# Mutating a minibinder against a phosphopantetheine-binding protein

The target is a phosphopantetheine-binding protein from Dolichospermum circinale.

Target sequence: MNNRQEILEILGEAMEINSAELTEETVLESLGDAWDSVAILSVISIIDSHAQTSIPVNLIVESKTIKNLIDLVYKNDN

Starting minibinder: PSIDEMKTMLMLYIIRRFADSASSEEEYNMIMEVKSVVLSYPPSERTAEFLKLKEKFKDNYLVGVLIGILIFIN

Folding the sequences together gives this model.
Amino acid sequence: MNNRQEILEILGEAMEINSAELTEETVLESLGDAWDSVAILSVISIIDSHAQTSIPVNLIVESKTIKNLIDLVYKNDN
Amino acid sequence: PSIDEMKTMLMLYIIRRFADSASSEEEYNMIMEVKSVVLSYPPSERTAEFLKLKEKFKDNYLVGVLIGILIFIN
Repeated sequence: MNNRQEILEILGEAMEINSAELTEETVLESLGDAWDSVAILSVISIIDSHAQTSIPVNLIVESKTIKNLIDLVYKNDN
Repeated sequence: PSIDEMKTMLMLYIIRRFADSASSEEEYNMIMEVKSVVLSYPPSERTAEFLKLKEKFKDNYLVGVLIGILIFIN
């Protein structure tokens, strides 16, 4: 099972952002063009690969922060 | 399968994921219009048709994201 920091680093790689410059509080909109349809497709794939369940895409699309995305990976993870 | 066939399968998979997340019958129907472009047009014509739908559905954020993804895949 991946930890949250590992997921954060994978997300940074997908968006071509240095993970040292990302935190869970990072607002996705503040990333500008890095948070586009291509990034969203990549993030859907990442979440599909790491989550225990299939995550509704509206939750991914409606995410505001990196924390929101990481939380989705662990949705229904108790 | 050919590259075009693999892209079509990925598009249909993504469309299904978005349709499952539709919040209303109207939103579902918008997604089905998008699906009809994949099913009715060859790859060379799809981007133009997707751009028409992106403008038509510009007020729906979820559908706009879907169309942007499909243009990228195509």

All structures and effects described here were predicted by a model, and none was measured in an experiment.

## 1. R17I and L62Q

In the binder's first helix, R17 formed a salt bridge with target D48, hydrogen-bonded to the backbone of I55 and touched V57. In its fourth helix, L62 rested against target N58 and V61.

The predicted effect was strongly negative, and the mutant could not be placed reliably on the target. Isoleucine cannot make arginine's polar bonds, and glutamine brings an amide to a partly hydrophobic contact, so either mutation could have been responsible.

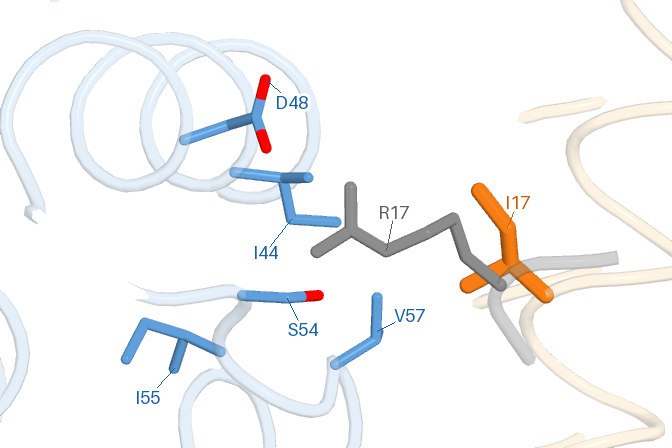
R17I beside target I44, D48, S54, I55 and V57, with the old side chain gray, the new one orange and target residues blue. In every panel, a dashed line is a polar contact in that particular model; a bond that most other predictions lack is treated as absent in the text.

## 2. G64V

Binder G64, in the fourth helix, had no lasting contact with the target.

Computed binding went up, and this mutant became the current lead. Valine made no steady contact either, so the interface offered no explanation. Replacing a flexible glycine may have steadied the helix or filled space within the binder.

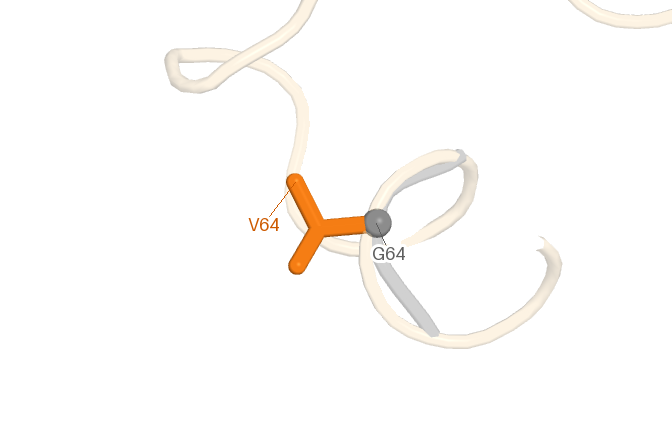
G64V, with no target residue near enough to be drawn.

## 3. Y13D and I14L

Both mutations lay in the binder's first helix, where Y13 hydrogen-bonded to target D48 and I14 leaned on target L41.

The modelled interface improved, and the pair joined the current lead. Binder L14 kept the L41 contact, while D13 had no stable partner on the target. The tyrosine's hydrogen bond thus appeared dispensable, although the gain could not be assigned to either mutation.

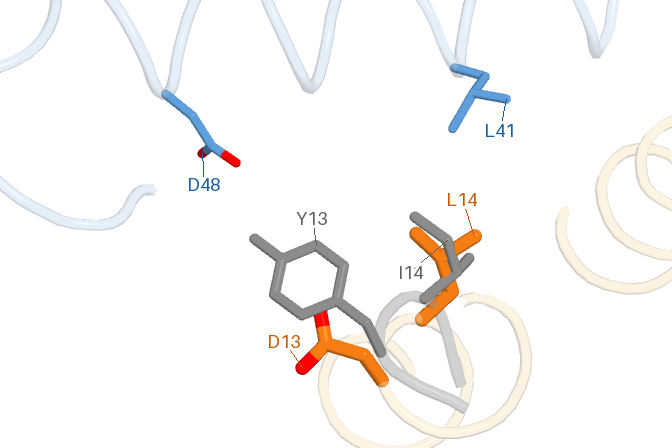
I14L and Y13D with target L41 and D48.

## 4. F18Y and V65A

Binder F18, in the first helix, sat against target I44, V57 and V61. Binder V65, in the fourth, touched target I40 and V61.

Computed binding fell sharply, leaving no trustworthy pose. Tyrosine may have pushed a hydroxyl into this hydrophobic patch, alanine may have left a gap, or both.

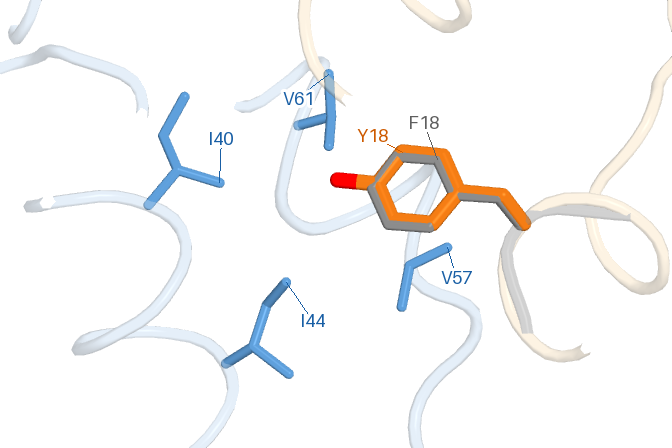
F18Y laid onto the earlier design's pose, with target I40, I44, V57 and V61.

## 5. F18L and S21N

Binder F18 covered target I44, V57 and V61. S21, in the loop after its helix, hydrogen-bonded to the backbone of target V57 and N58, and also bonded to and packed against the N58 side chain.

The modelled interface deteriorated badly. Binder L18 reached only V57, and N21 touched target P56 without the serine's hydrogen bonds. Elsewhere, binder L14 lost target L41 and binder V65 lost I40, suggesting that the pair had loosened the packing of both helices.

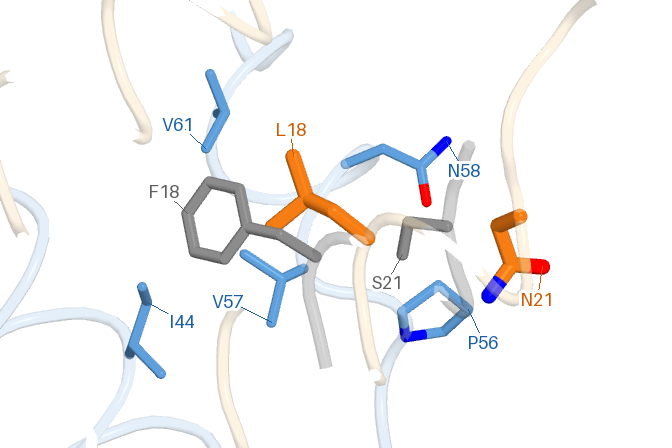
S21N and F18L among target I44, P56, V57, N58 and V61.

## 6. I69R

In the binder's fourth helix, I69 lay against target S37 and L41.

This mutation had a large negative predicted effect, and no dependable complex emerged. A compact hydrophobic side chain suits a neighbor like L41, whereas the long, charged arginine was probably costly to bury there.

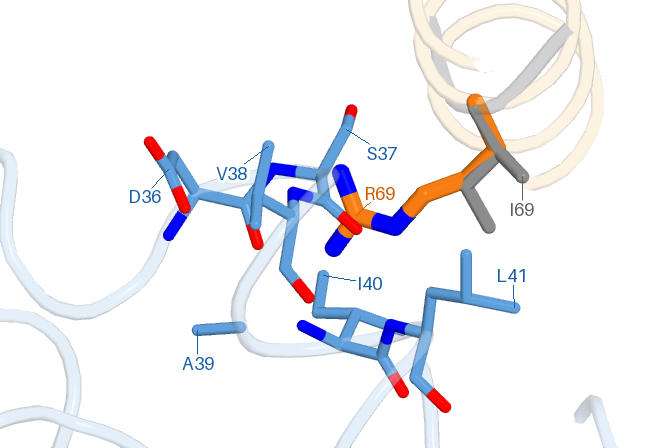
I69R laid onto the earlier design's pose, with target D36, S37, V38, A39, I40 and L41.

## 7. F18W and F72Y

Two binder rings changed together: F18, which touched target I44, V57 and V61, and F72, which met target V38 and L41 from the fourth helix.

Computed binding dropped steeply. Binder W18 retained the phenylalanine's partners, while Y72 kept V38 but lost L41. So modest a change in contacts hardly explained the drop, though the larger tryptophan may have strained the fit.

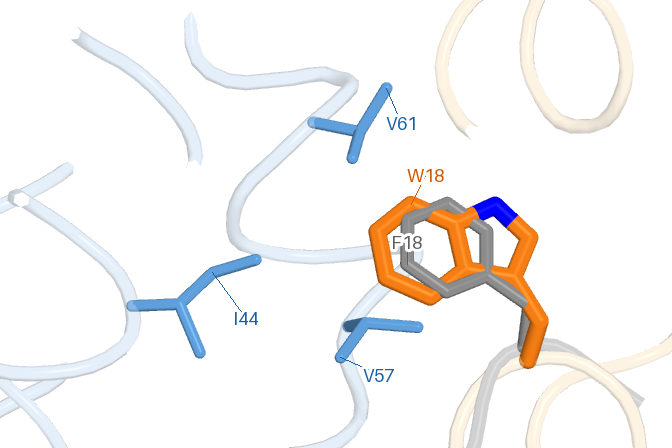
F18W against target I44, V57 and V61.

## 8. I69Y and F72L

Binder I69 and F72, a helical turn apart, shared target L41, with I69 also touching S37 and F72 touching V38.

The predicted effect was severely negative, and the mutant's position on the target was uncertain. Moving the aromatic bulk along the helix may have crowded one site while underfilling the other.

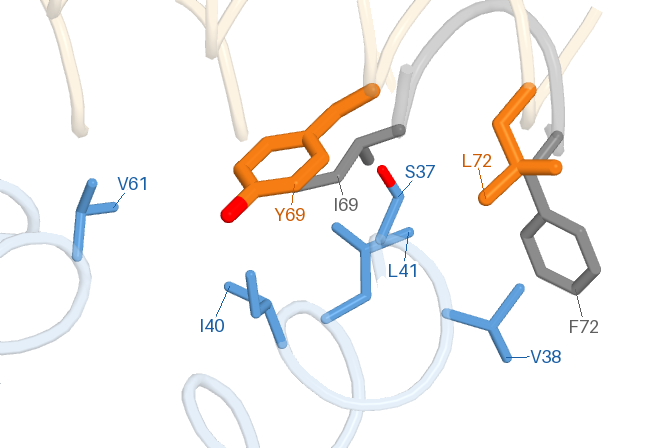
I69Y and F72L with target S37, V38, I40, L41 and V61.

## 9. R46K

R46 belonged to the binder's third helix and made no steady target contact.

Computed binding stayed about the same, and the current lead kept its arginine. Lysine did not engage the target either, and it preserved the positive charge, which probably explained the indifference.

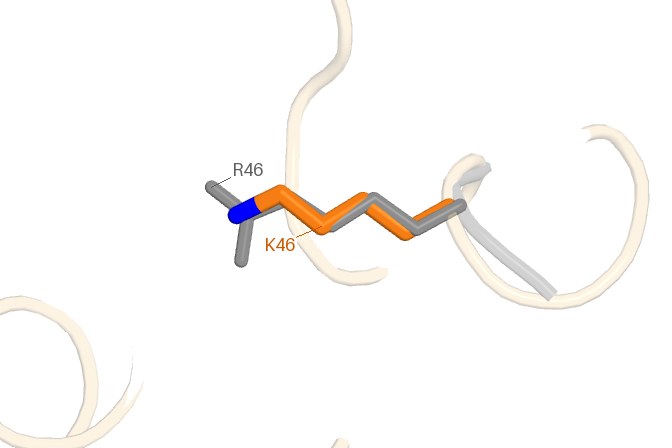
R46K, with no target residue within drawing range.

## 10. Y61F and I69G

In the binder's fourth helix, Y61 touched the target's V61, and I69 met target S37 and L41.

The modelled interface deteriorated greatly, with no credible pose remaining. Glycine removes a packing side chain altogether and tends to weaken helices, making it a likelier cause than the missing tyrosine hydroxyl, though the two were not separated.

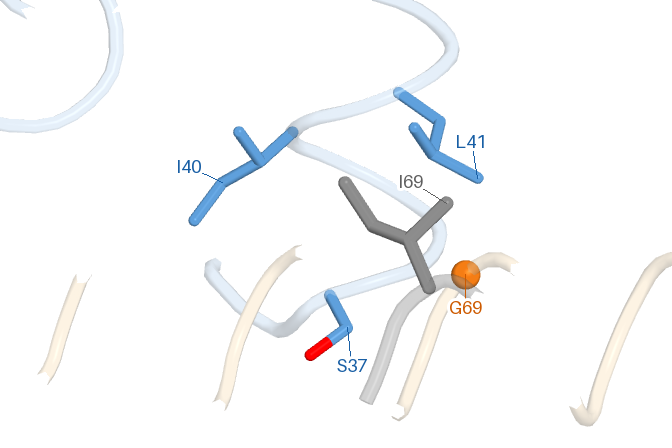
I69G near target S37, I40 and L41.

## 11. M6E and L14F

In the binder's first helix, M6 had no regular target partner, while L14 rested on target L41.

The predicted effect was positive, and both mutations entered the current lead. Binder E6 formed no steady contact, but F14 spanned target L41 and I44. The ring's wider hydrophobic coverage was a plausible reason, although an indirect contribution from the glutamate could not be excluded.

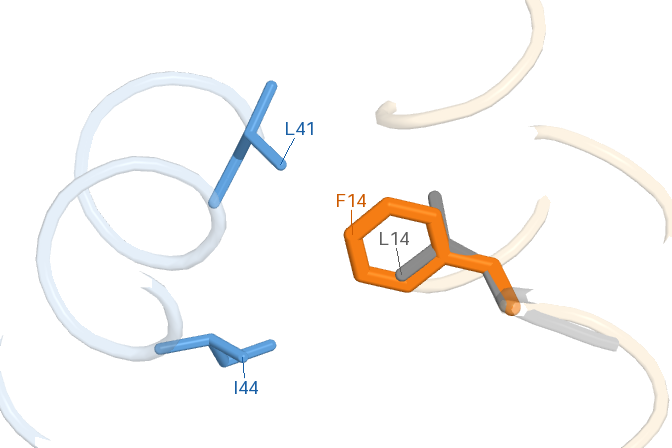
L14F beside target L41 and I44.

## 12. S21Y and Y61L

Binder S21 made its loop hydrogen bonds to target V57 and N58, and binder Y61 leaned on target V61.

Computed binding went down heavily, and the model found no convincing placement. Tyrosine may have been too bulky for a loop position so close to the target backbone, while the shorter leucine may have covered target V61 poorly.

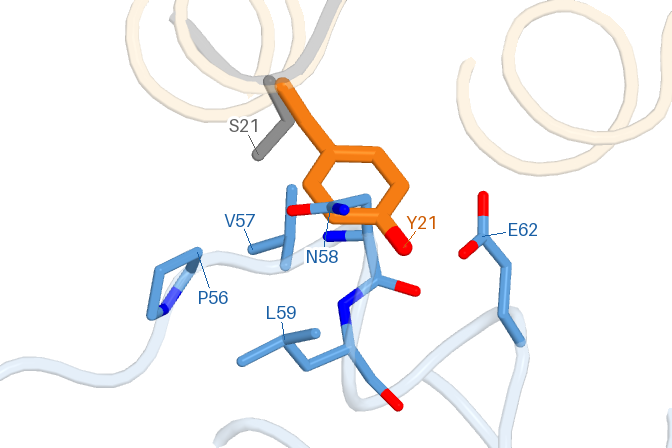
S21Y laid onto the earlier design's pose, with target P56, V57, N58, L59 and E62.

## 13. F72L

This mutation alone replaced binder F72, whose ring lay over target V38 and L41.

The modelled interface deteriorated. Binder L72 touched target S37 and V38 but no longer L41. Target S37 also lost its contact with binder I69 and a backbone hydrogen bond involving binder V65, which the current lead had by then acquired. Leucine apparently could not span the same surface as a ring.

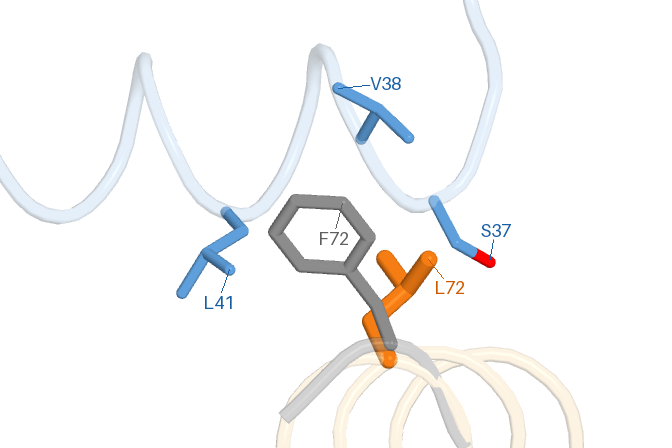
F72L with target S37, V38 and L41.

## 14. Y61R

Binder Y61 had target V61 as its only steady partner.

The predicted effect was roughly neutral, so the mutation was not retained. Binder R61 still packed against that valine and added a hydrogen bond to its backbone. Meanwhile, binder F18 lost target V61, and the backbone bond between binder V65 and target S37 disappeared. The gain and losses may have offset each other.

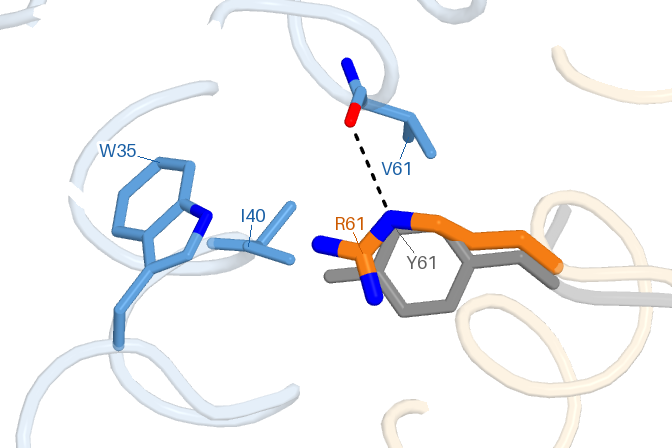
Y61R near target W35, I40 and V61.

## 15. V65L

Binder V65 nestled against target I40 and V61 and shared a backbone hydrogen bond with target S37.

Computed binding declined sharply. Binder L65 touched S37, I40 and V61, but the hydrogen bond was gone. Binder F18 and L62 both lost target V61, and L62 also lost N58. The longer side chain seemed to act as a wedge, keeping its own contacts at its neighbors' expense.

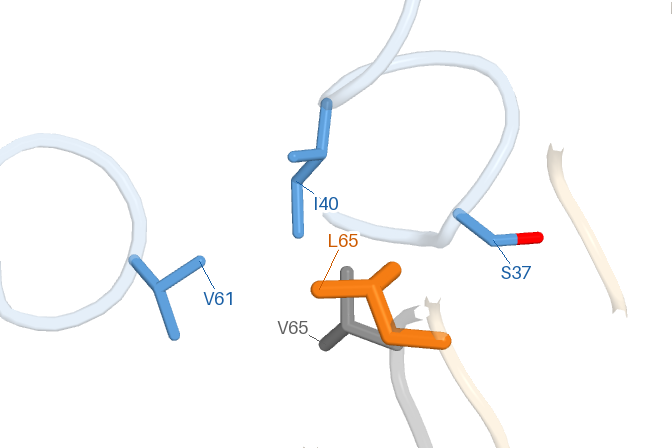
V65L against target S37, I40 and V61.

## 16. S21N and V65A

Binder S21 hydrogen-bonded to target V57 and N58, while binder V65 packed against target I40 and V61 and had its backbone bond with S37.

A large deterioration of the modelled interface followed, and the pose shifted. Binder N21 touched target P56 and N58 without hydrogen bonds, and A65 kept only V61. Binder F18 also lost target I44, and I69 lost S37. A larger loop residue combined with a smaller helix residue may have tipped the binder out of position.

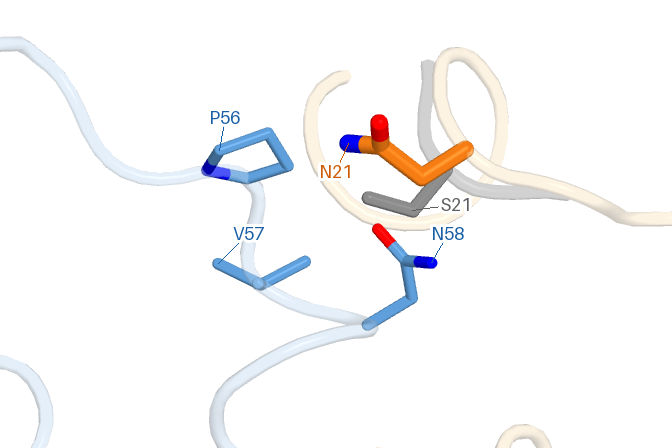
S21N beside target P56, V57 and N58.

## 17. F72Y

Here a hydroxyl was added to binder F72, which covered target V38 and L41.

Computed binding was essentially unchanged, and phenylalanine stayed in the current lead. Binder Y72 kept both partners, suggesting that the ring was what mattered. This also pointed toward F18W as the source of the loss in mutant 7, although that mutant came from an earlier lead.

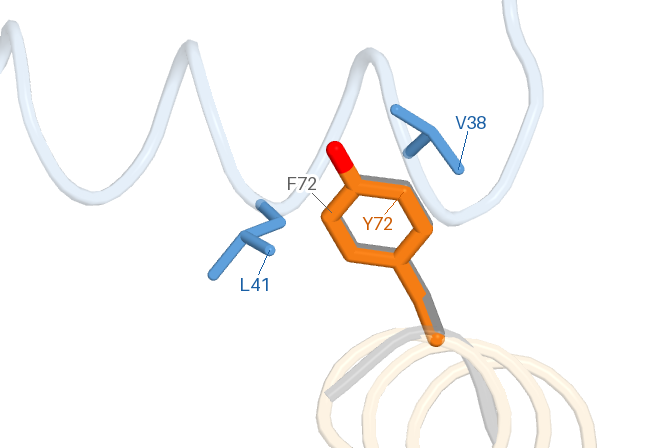
F72Y with target V38 and L41.

## 18. S21P and L62M

Binder S21 supplied the loop's hydrogen bonds to target V57 and N58, and binder L62 touched target N58 and V61.

The modelled interface improved, making this mutant the current lead. Binder P21 rested on N58 without hydrogen bonds, M62 added target V57 to the leucine's partners, and F18 lost target I44. Proline may have stiffened the loop, and flexible methionine may have fitted the surface better. Whichever contributed more, the serine's bonds were not essential in this combination.

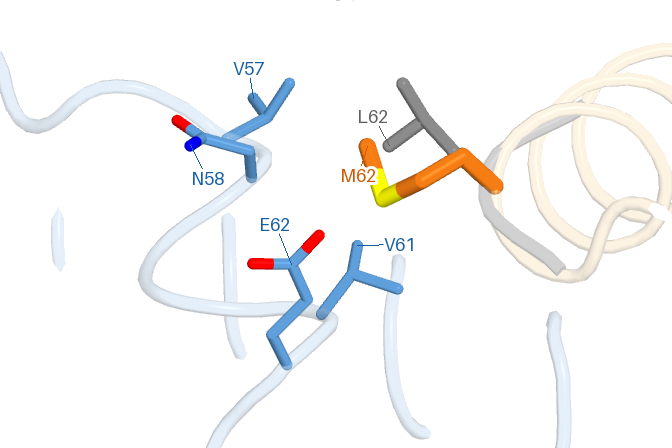
L62M among target V57, N58, V61 and E62.

## 19. F18W and V65L

Binder F18 now touched target V57 and V61. Binder V65 still met target I40 and V61 and kept its backbone bond with S37.

The predicted effect was strongly negative, with no reliable pose, and the pair was discarded. Both mutations added bulk around target V61, so crowding was a reasonable explanation, consistent with the earlier result for V65L alone.

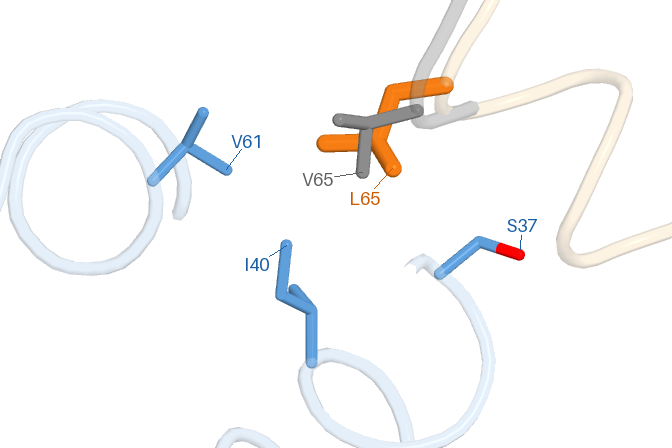
V65L near target S37, I40 and V61.

## The best design

Mutant 18 was the best overall, carrying M6E, Y13D, I14F, S21P, L62M and G64V relative to the start. Its computed binding was far better than the starting design's, and its interface was predicted with confidence.

Final sequence: PSIDEEKTMLMLDFIRRFADPASSEEEYNMIMEVKSVVLSYPPSERTAEFLKLKEKFKDNYMVVVLIGILIFIN

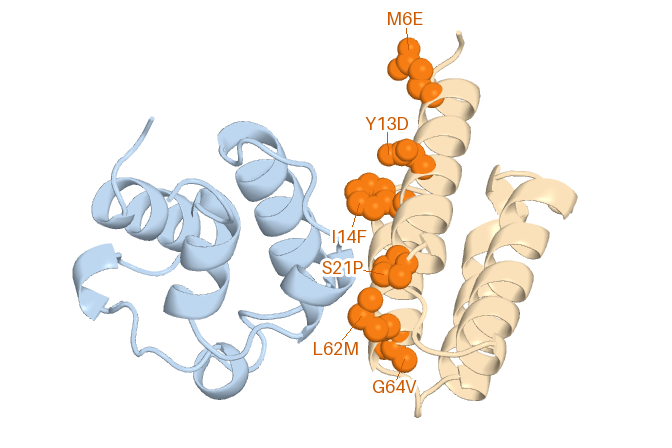
The final complex, with the target pale blue, the binder pale orange and side chains that differ from the start as orange spheres.

## What the target wants from a binder

The predictions favored closely fitted hydrophobic side chains from the binder's first and fourth helices. Around target V38, L41 and I44, these were phenylalanine at binder position 14, isoleucine at 69 and an aromatic ring at 72, either phenylalanine or tyrosine. Around target I40, V57 and V61, they were phenylalanine at binder position 18 and valine at 65.

Beside target N58, the predictions favored binder P21 and M62, which were tested only together. Binder position 61 accepted tyrosine or arginine against target V61. Binder R17 remained the main polar anchor, reaching target D48 and the I55 backbone, though its importance was never isolated. Valine was preferred to glycine at binder position 64, without any steady target contact.

On the binder, the clearest mutations to avoid were arginine at 69 and leucine at 65 or 72, each of which lowered computed binding alone. Paired mutations also argued, less directly, against replacing F18, shrinking V65, and placing asparagine or tyrosine at 21 or glycine or tyrosine at 69.